# A nanobody against the toxin ParE1

The nanobody covers a varied surface of the toxin ParE1 from Devosia: an exposed strand, a hydrophobic patch on the neighbouring helices, and adjoining loops, with charged side chains around the rim.

Target sequence: MRFSLNYKAVMPMRAIDLKPLAREDWRGIWDHGIENWSATTAKSYYNRIANRLEDLAVGKLIGLPAYNYPGVLKSLIGSHAIYFRIEPKTLTVLRILHQGMDVGKNL

Starting nanobody: EVQLVESGGGLVQAGGSLRLFCAASGFFVMLNPVAWLRQAPGKRREWVALIDTAGNTQYADSVKDRFTISRDNAKNTVSLQMNSLKPEDTAIYFCARQALTEYDLWGQGTQVTVSS

A model of the two together, with the target as the first chain:
Amino acid sequence: MRFSLNYKAVMPMRAIDLKPLAREDWRGIWDHGIENWSATTAKSYYNRIANRLEDLAVGKLIGLPAYNYPGVLKSLIGSHAIYFRIEPKTLTVLRILHQGMDVGKNL
Amino acid sequence: EVQLVESGGGLVQAGGSLRLFCAASGFFVMLNPVAWLRQAPGKRREWVALIDTAGNTQYADSVKDRFTISRDNAKNTVSLQMNSLKPEDTAIYFCARQALTEYDLWGQGTQVTVSS
Repeated sequence: MRFSLNYKAVMPMRAIDLKPLAREDWRGIWDHGIENWSATTAKSYYNRIANRLEDLAVGKLIGLPAYNYPGVLKSLIGSHAIYFRIEPKTLTVLRILHQGMDVGKNL
Repeated sequence: EVQLVESGGGLVQAGGSLRLFCAASGFFVMLNPVAWLRQAPGKRREWVALIDTAGNTQYADSVKDRFTISRDNAKNTVSLQMNSLKPEDTAIYFCARQALTEYDLWGQGTQVTVSS
């Protein structure tokens, strides 16, 4: 059934799936932030990544092509790069890697 | 591997309360709007409640002030607290993930039966 209520409270956005490695990346970012920053700073950074994913899923921001990886898009946020694919109804997160990481060995 | 699983349904007397749970795998409920819908025998499936990514909630008029949708990001669940239950609340309850203007993922449903 189509959700037929108006969109005043819910923006149309693609569903956001995370592949297993992306879920592990997300957990690692949280764990690192808690270990190395204040809880408030860690939560703020965590929310910045979540907000970026929402902006990409809504189409407010677009990703750039990931060099040498056809069909993969990249978005930079803070010290990380989000690697993802876009489909008509779904945004699939492949990895969330620290920007200093070797893409070829991690993607 | 992307799935929703409902639980918590059962038999309850009119005026009673029941809490349903929706557990998500393969995605985070923090990042995806989730709704509860229900289908009574012989009737169309109807929307009941929704929680969006910002935590804003919406309710069908028929359940407003009796039902509360909430989210637990740590457990990756969405729940529906149902109070002041009436026989007309008897239905199979489904949770579903919204993708754009449709629901792209559904749980199997959990039966709620309210006896008079």

Numbering is sequential along each chain, with no antibody scheme applied, and every change is made in the binder. All structures and binding effects here are predicted by computation, and none has been measured in a laboratory.

## CDR1, CDR2 and the target helices

Predicted affinity following M30I, L31M and P33L turns out far lower. In the starting design, which is our baseline, these CDR1 residues supply nonpolar contact: M30 with target Y46, L31 with target I16 and A50, and P33 with target M13. The candidate has no reliable bound arrangement despite staying hydrophobic, which suggests that side-chain or loop shape also matters.

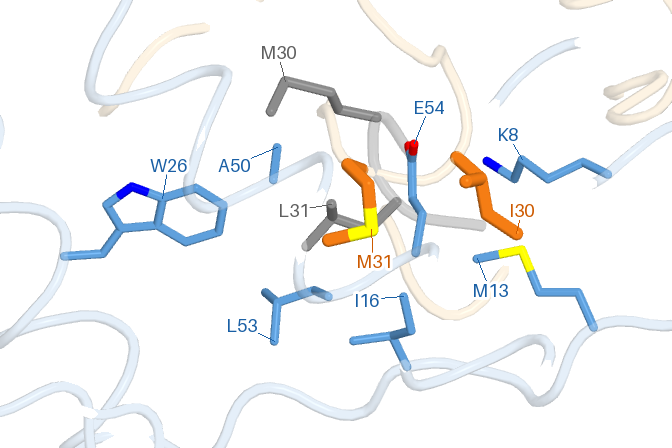
L31M and M30I near target I16, W26 and A50, with old side chains gray, new ones orange and target residues blue. The close-ups each come from a single predicted structure, whose polar contacts are dashed; the description keeps to bonds found in a majority of the models.

The expected effect of T53R and Y103F on affinity is beneficial. In CDR2, T53 touches target M13 and hydrogen-bonds to target E54; arginine gives up the methionine, forms a salt bridge with the glutamate and hydrogen-bonds to target N51. In CDR3, F103 meets target F3, whereas tyrosine has no steady partner. Binder L37 and R45 also reach that phenylalanine. Either change could be responsible, and both enter the baseline.

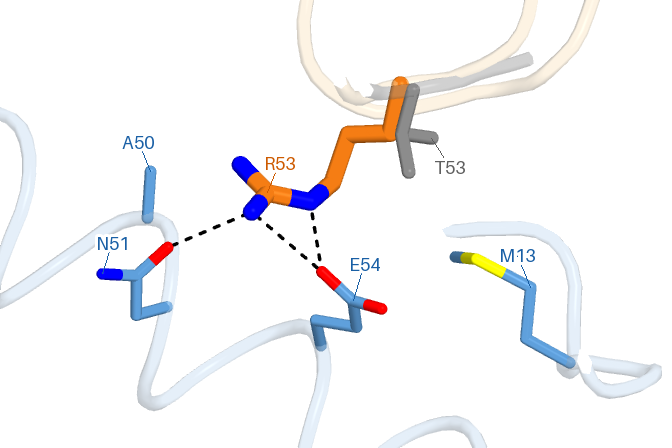
T53R beside target M13, N51 and E54.

## Along the target strand

The G26Y and D104W changes are predicted to compromise affinity severely, and the candidate cannot be placed with confidence. CDR1's G26 makes a backbone-to-backbone hydrogen bond with target L18, while CDR3's D104 only grazes target A15 and T90. Glycine may permit a close approach that larger residues prevent.

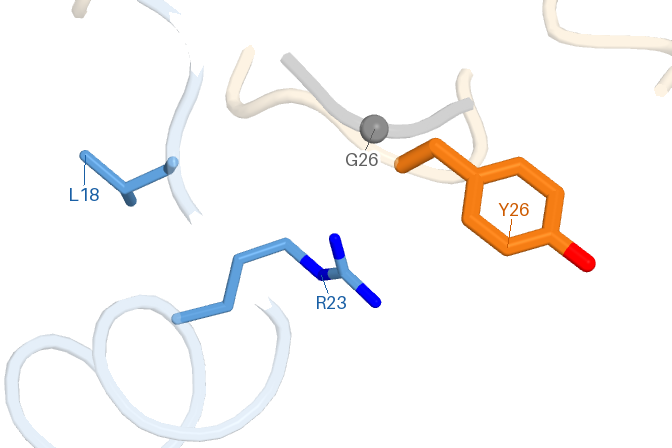
G26Y beside target L18 and R23.

The predicted effect of T57D and R97M is that binding gets much weaker. T57 in CDR2 has no steady contact, but R97 in CDR3 rests on target A15 and forms a salt bridge with target D17. Methionine cannot supply that charge, a plausible cause, though no dependable complex emerges to check it against.

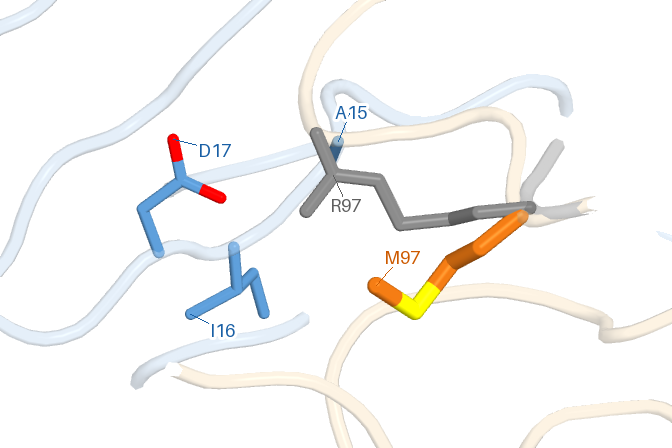
R97M laid onto the baseline pose, near target A15 and D17.

## The hydrophobic patch and its surroundings

For the candidate with M30F, R53T and T101D, predicted binding improves. F30 lies against target W26 and Y46 as methionine does, and its ring may suit these aromatic neighbours better. Binder L31 now reaches the tryptophan too. Restoring T53 trades the salt bridge for contact with target M13, while CDR3 position 101 leaves target P12 and merely brushes target F3 and L5. All three changes are carried forward, with their separate contributions unknown.

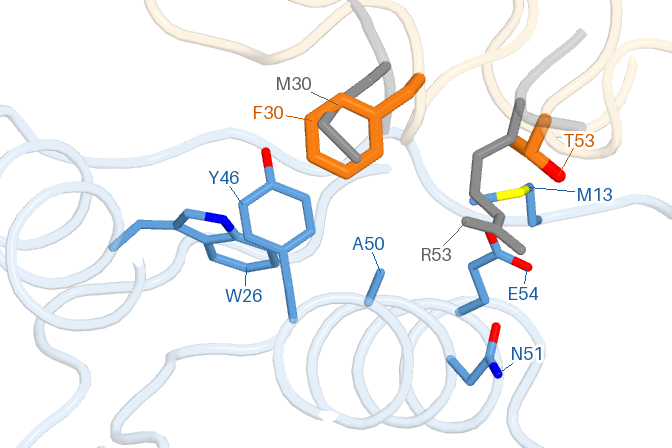
M30F and R53T among target M13, W26, Y46 and E54.

Compared with the baseline, R97W, L100Y and D104W produce far looser predicted binding. In CDR3, L100 nestles among target P12, M13, R14 and K89, bonding backbone to backbone with the methionine. Three bulky aromatics may crowd this area, and the charge facing target D17 disappears. No convincing binding position remains.

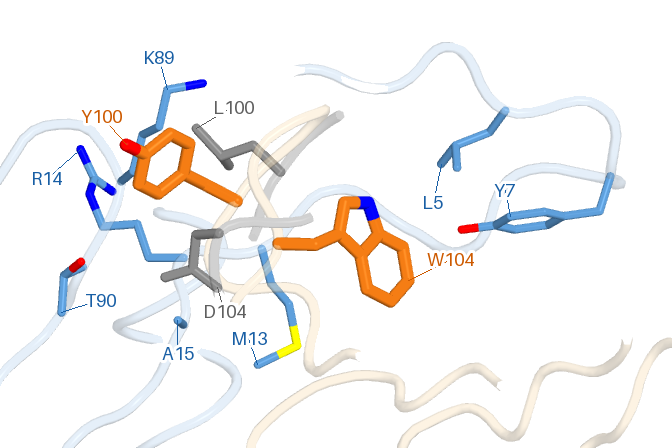
L100Y and D104W laid onto the baseline pose, near target R14, K89 and T90.

Modelled affinity following F30Y and N32P turns out far lower, with the complex left uncertain. N32 in CDR1 leans on target I16 and hydrogen-bonds to its backbone. Proline has no hydrogen-bond donor and restricts the loop, while tyrosine brings a hydroxyl to the aromatic patch, so either could be costly.

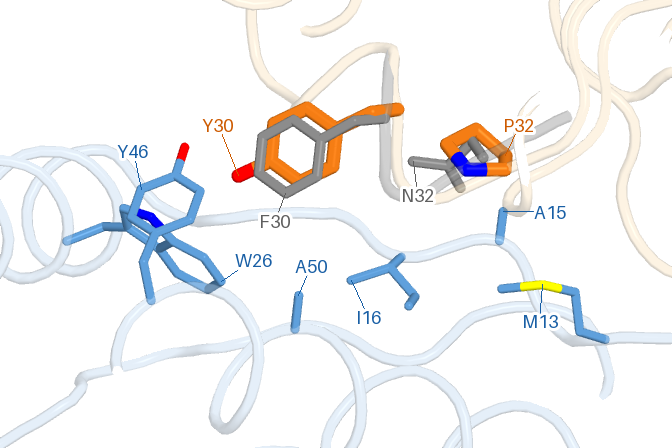
F30Y and N32P laid onto the baseline pose, near target I16, W26 and Y46.

The expected effect of G26R and L31K is strongly detrimental. Baseline L31 sits among target I16, W26 and A50, where a lysine would probably shed water without finding a countercharge. The glycine beside target L18 is also gone. The candidate's own contacts cannot be assigned reliably.

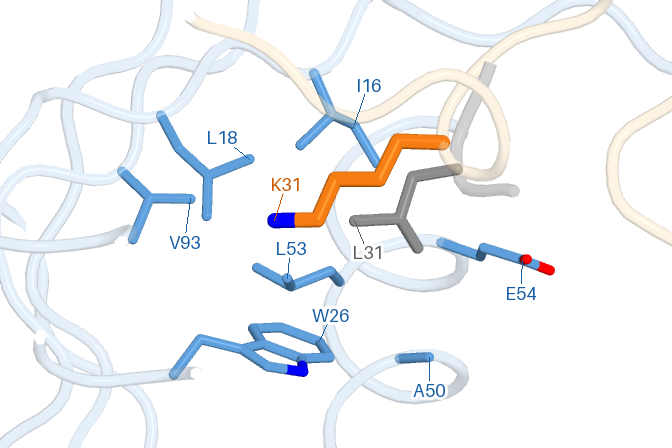
L31K laid onto the baseline pose, near target I16, W26 and A50.

The L31R, N32L and D52N changes are predicted to compromise affinity greatly, and they leave no trustworthy complex. Charge again enters the nonpolar site at position 31, and leucine cannot offer asparagine's amide to the backbone of target I16. CDR2's D52 only skims target V10, making it a less obvious suspect.

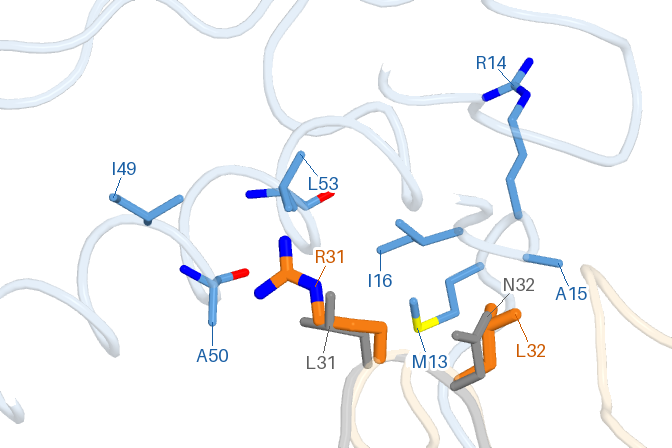
L31R and N32L laid onto the baseline pose, near target I16 and A50.

The predicted effect of F28V, F30Y and F103G is much weaker binding. CDR1's F28 spans target L18, R23 and W26, and F103 rests on target L5 in this baseline. Removing both rings plausibly costs nonpolar contact, though tyrosine at position 30 may contribute and the new arrangement is unresolved.

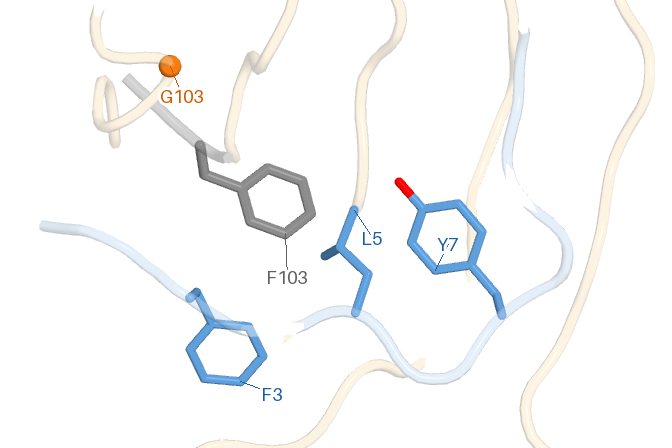
F103G laid onto the baseline pose, near target F3, L5 and Y7.

## The target loops and strand edge

For the candidate with L100V and E102R, predicted binding deteriorates sharply, and no clear docking emerges. CDR3's E102 touches target R2 and forms a salt bridge with target K89, so arginine would face two like charges. Valine also shortens the side chain tucked against the target loops.

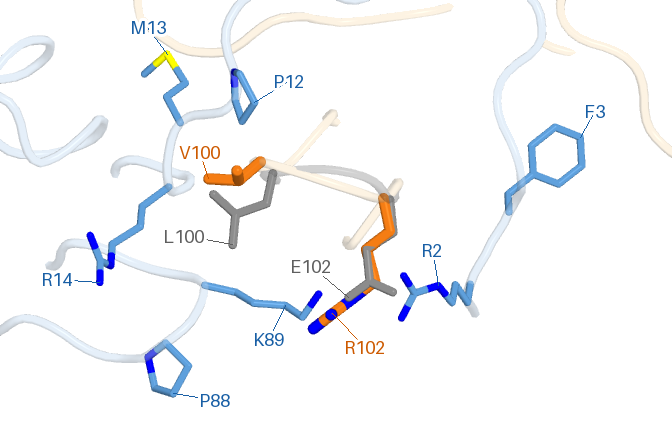
L100V and E102R laid onto the baseline pose, near target R2, M13 and K89.

Against the baseline, G26T, F27D and Q58P produce far looser computed binding. T26 touches target R23 but lacks glycine's backbone bond to target L18. Position 27 moves from brushing the strand to brushing target R27, and CDR2 position 58 exchanges a hydrogen bond with the backbone of target K8 for contact with target Y7. Binder F30 loses both aromatic partners, and binder N32 shifts toward target R14 and A15, suggesting that CDR1 slips out of place.

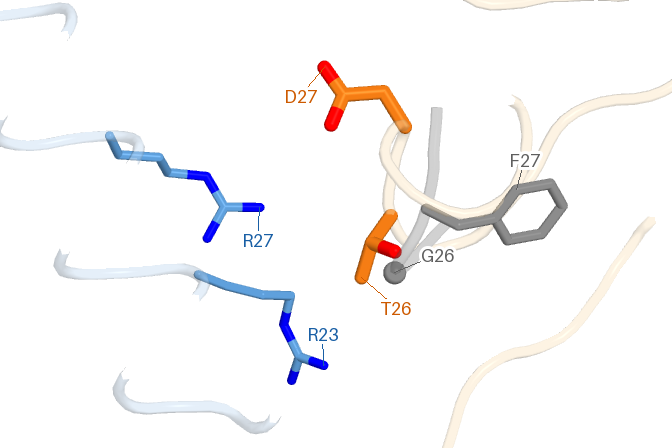
G26T and F27D near target R23 and R27, with the old binder laid onto the new pose.

Predicted affinity following D52P and Q98D turns out far lower. In the baseline, CDR3's Q98 hydrogen-bonds to target Y7, and D52 hardly meets the target. Proline might distort CDR2, but these sparse contacts and an uncertain new complex leave the drop unexplained.

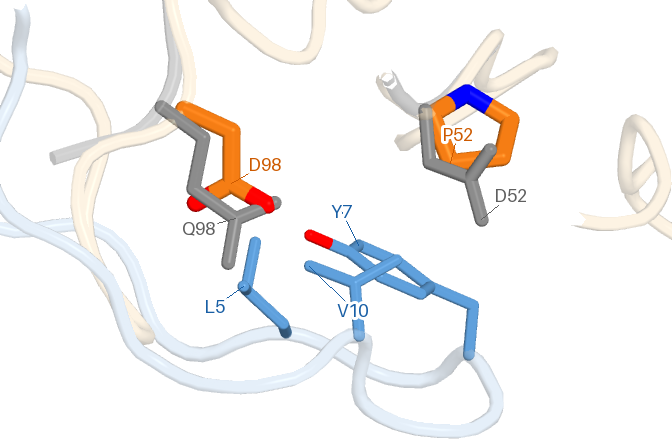
Q98D and D52P laid onto the baseline pose, near target Y7 and V10.

The expected effect of V34L and Q98R on affinity is beneficial. CDR1 position 34 has no steady target contact before or after, and R98 gives up the hydrogen bond to target Y7. Elsewhere, binder framework residue V2 gains contact with target D17, while binder F103 leaves target L5. The contacts do not readily explain the gain. Both changes join the baseline.

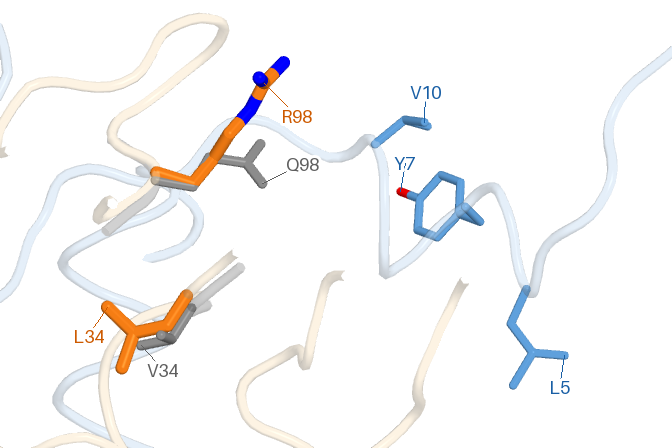
Q98R and V34L with target L5, Y7 and V10.

## CDR2 and the helical face

The L31K and T53S changes are predicted to compromise affinity severely, with no credible placement on the target. Lysine again replaces the leucine in the hydrophobic patch. T53, which in this baseline touches target M13 and hydrogen-bonds to target E54, keeps a hydroxyl but loses its methyl group. Chemistry points more toward the lysine, though neither change is tested alone.

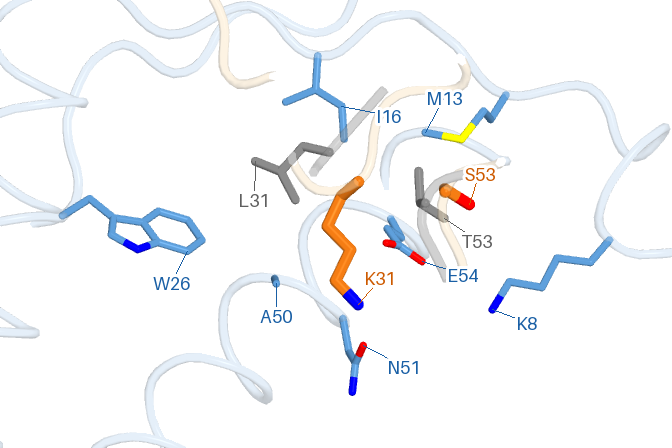
L31K and T53S laid onto the baseline pose, near target I16, W26 and E54.

The predicted effect of T53K and Q58Y is weaker binding. Like the earlier arginine, K53 leaves target M13, hydrogen-bonds to target N51 and forms a salt bridge with target E54. Y58 lies against target V10, whereas glutamine only grazes target A9. The binder shifts, and its R98 gains hydrogen bonds to the target backbone. Added contacts evidently do not guarantee a better prediction.

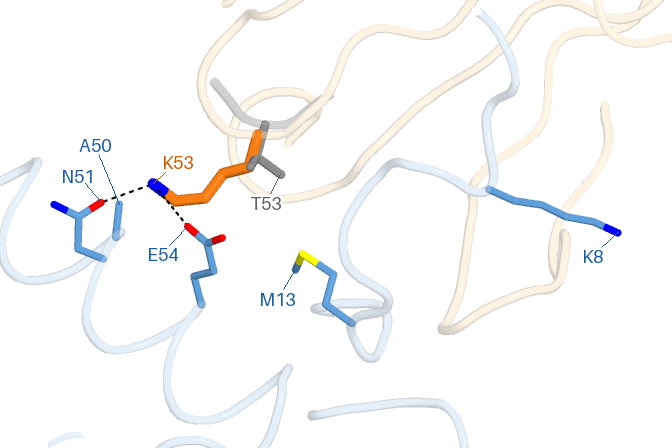
T53K beside target M13, N51 and E54.

## CDR3 and the target loops

For the candidate with A54G and E102D, predicted binding persists about unchanged. CDR2 position 54 has no steady contact either way. Aspartate loses glutamate's packing against target K89 but keeps the salt bridge, suggesting that charge matters more than length here. The baseline stays as it is.

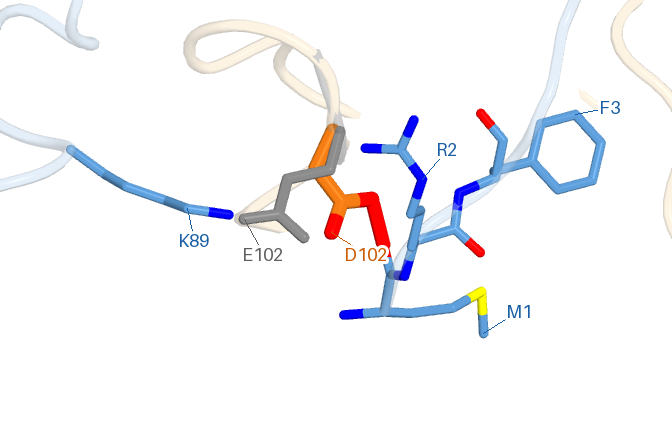
E102D beside target R2 and K89.

Compared with the baseline, L31V, L100V and D104N produce looser predicted binding. V31 no longer reaches target W26, and V100 keeps its backbone bond to target M13 but stops packing against it. N104 loses aspartate's faint contacts. The valines may underfill their sites, and a new salt bridge from binder D101 to target K89 does not rescue the candidate. L100V keeps a defined complex here, which hints that E102R contributes to the larger drop seen earlier.

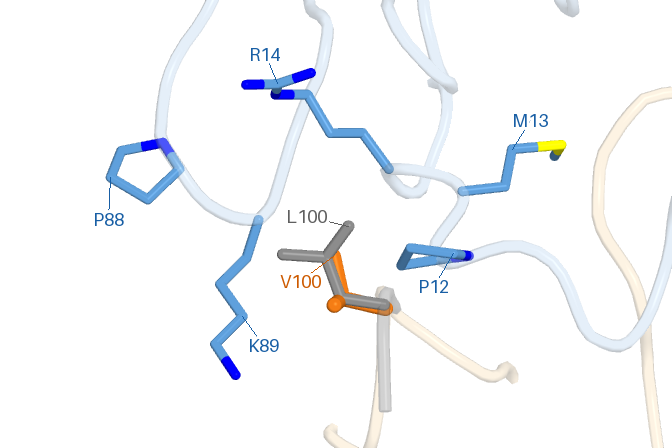
L100V among target P12, M13, R14 and K89.

Modelled affinity following P33W, A99E and L100M turns out far lower. P33 and L100 both lie against target M13, which CDR3's A99 touches lightly. Tryptophan's bulk, glutamate's charge or methionine's different shape could each disturb this meeting of CDR1 and CDR3, and there is no reliable complex to tell them apart.

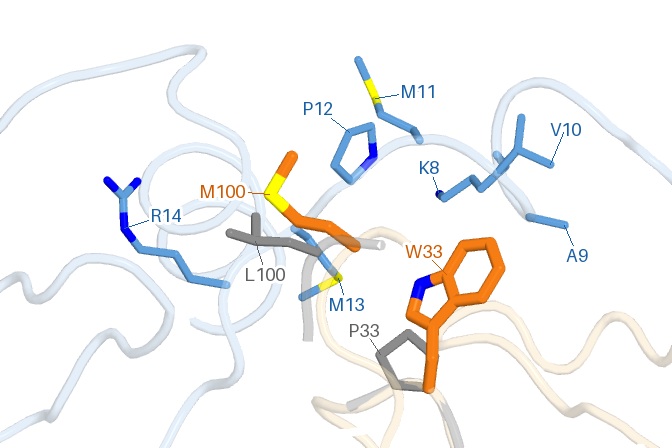
L100M and P33W laid onto the baseline pose, near target P12, M13 and R14.

## The whole interface

The best design is the baseline established by V34L and Q98R, which also carries M30F, T101D and Y103F, with position 53 back at threonine. Its predicted binding is far better than that of the starting design, and its interface is modelled with moderate confidence.

Final nanobody: EVQLVESGGGLVQAGGSLRLFCAASGFFVFLNPLAWLRQAPGKRREWVALIDTAGNTQYADSVKDRFTISRDNAKNTVSLQMNSLKPEDTAIYFCARRALDEFDLWGQGTQVTVSS

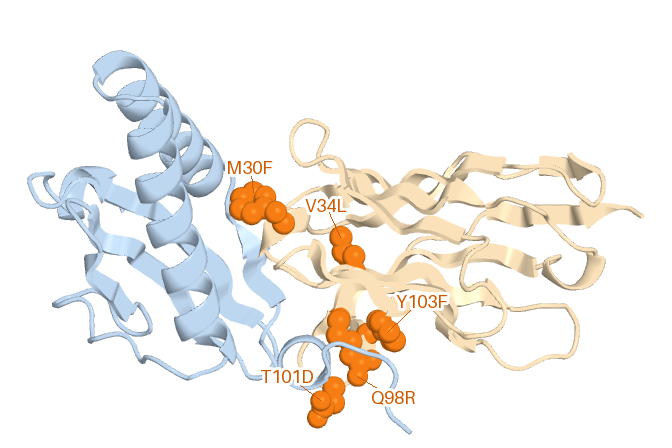
The final complex, with the target pale blue, the binder pale orange and side chains that differ from the start as orange spheres.

The predictions favor a CDR1 that covers the hydrophobic patch around target W26 with F28, F30 and L31, holds the strand's backbone through G26 and N32, and sets P33 against target M13. In CDR3 they favor leucine at 100, a positive charge at 97 facing target D17, and either acidic residue at 102 facing target K89. In CDR2, threonine at 53 serves well, and a salt bridge there brings no consistent advantage. L34 and R98 are favored together, for reasons the contacts leave open.

Because every candidate combines changes, these preferences remain inferences. Within that limit, the predictions argue against charge at binder position 31, larger residues at 26 or 33, loss of the amide at 32, shrinking the central hydrophobic side chains, and removing or reversing the charges at 97 and 102.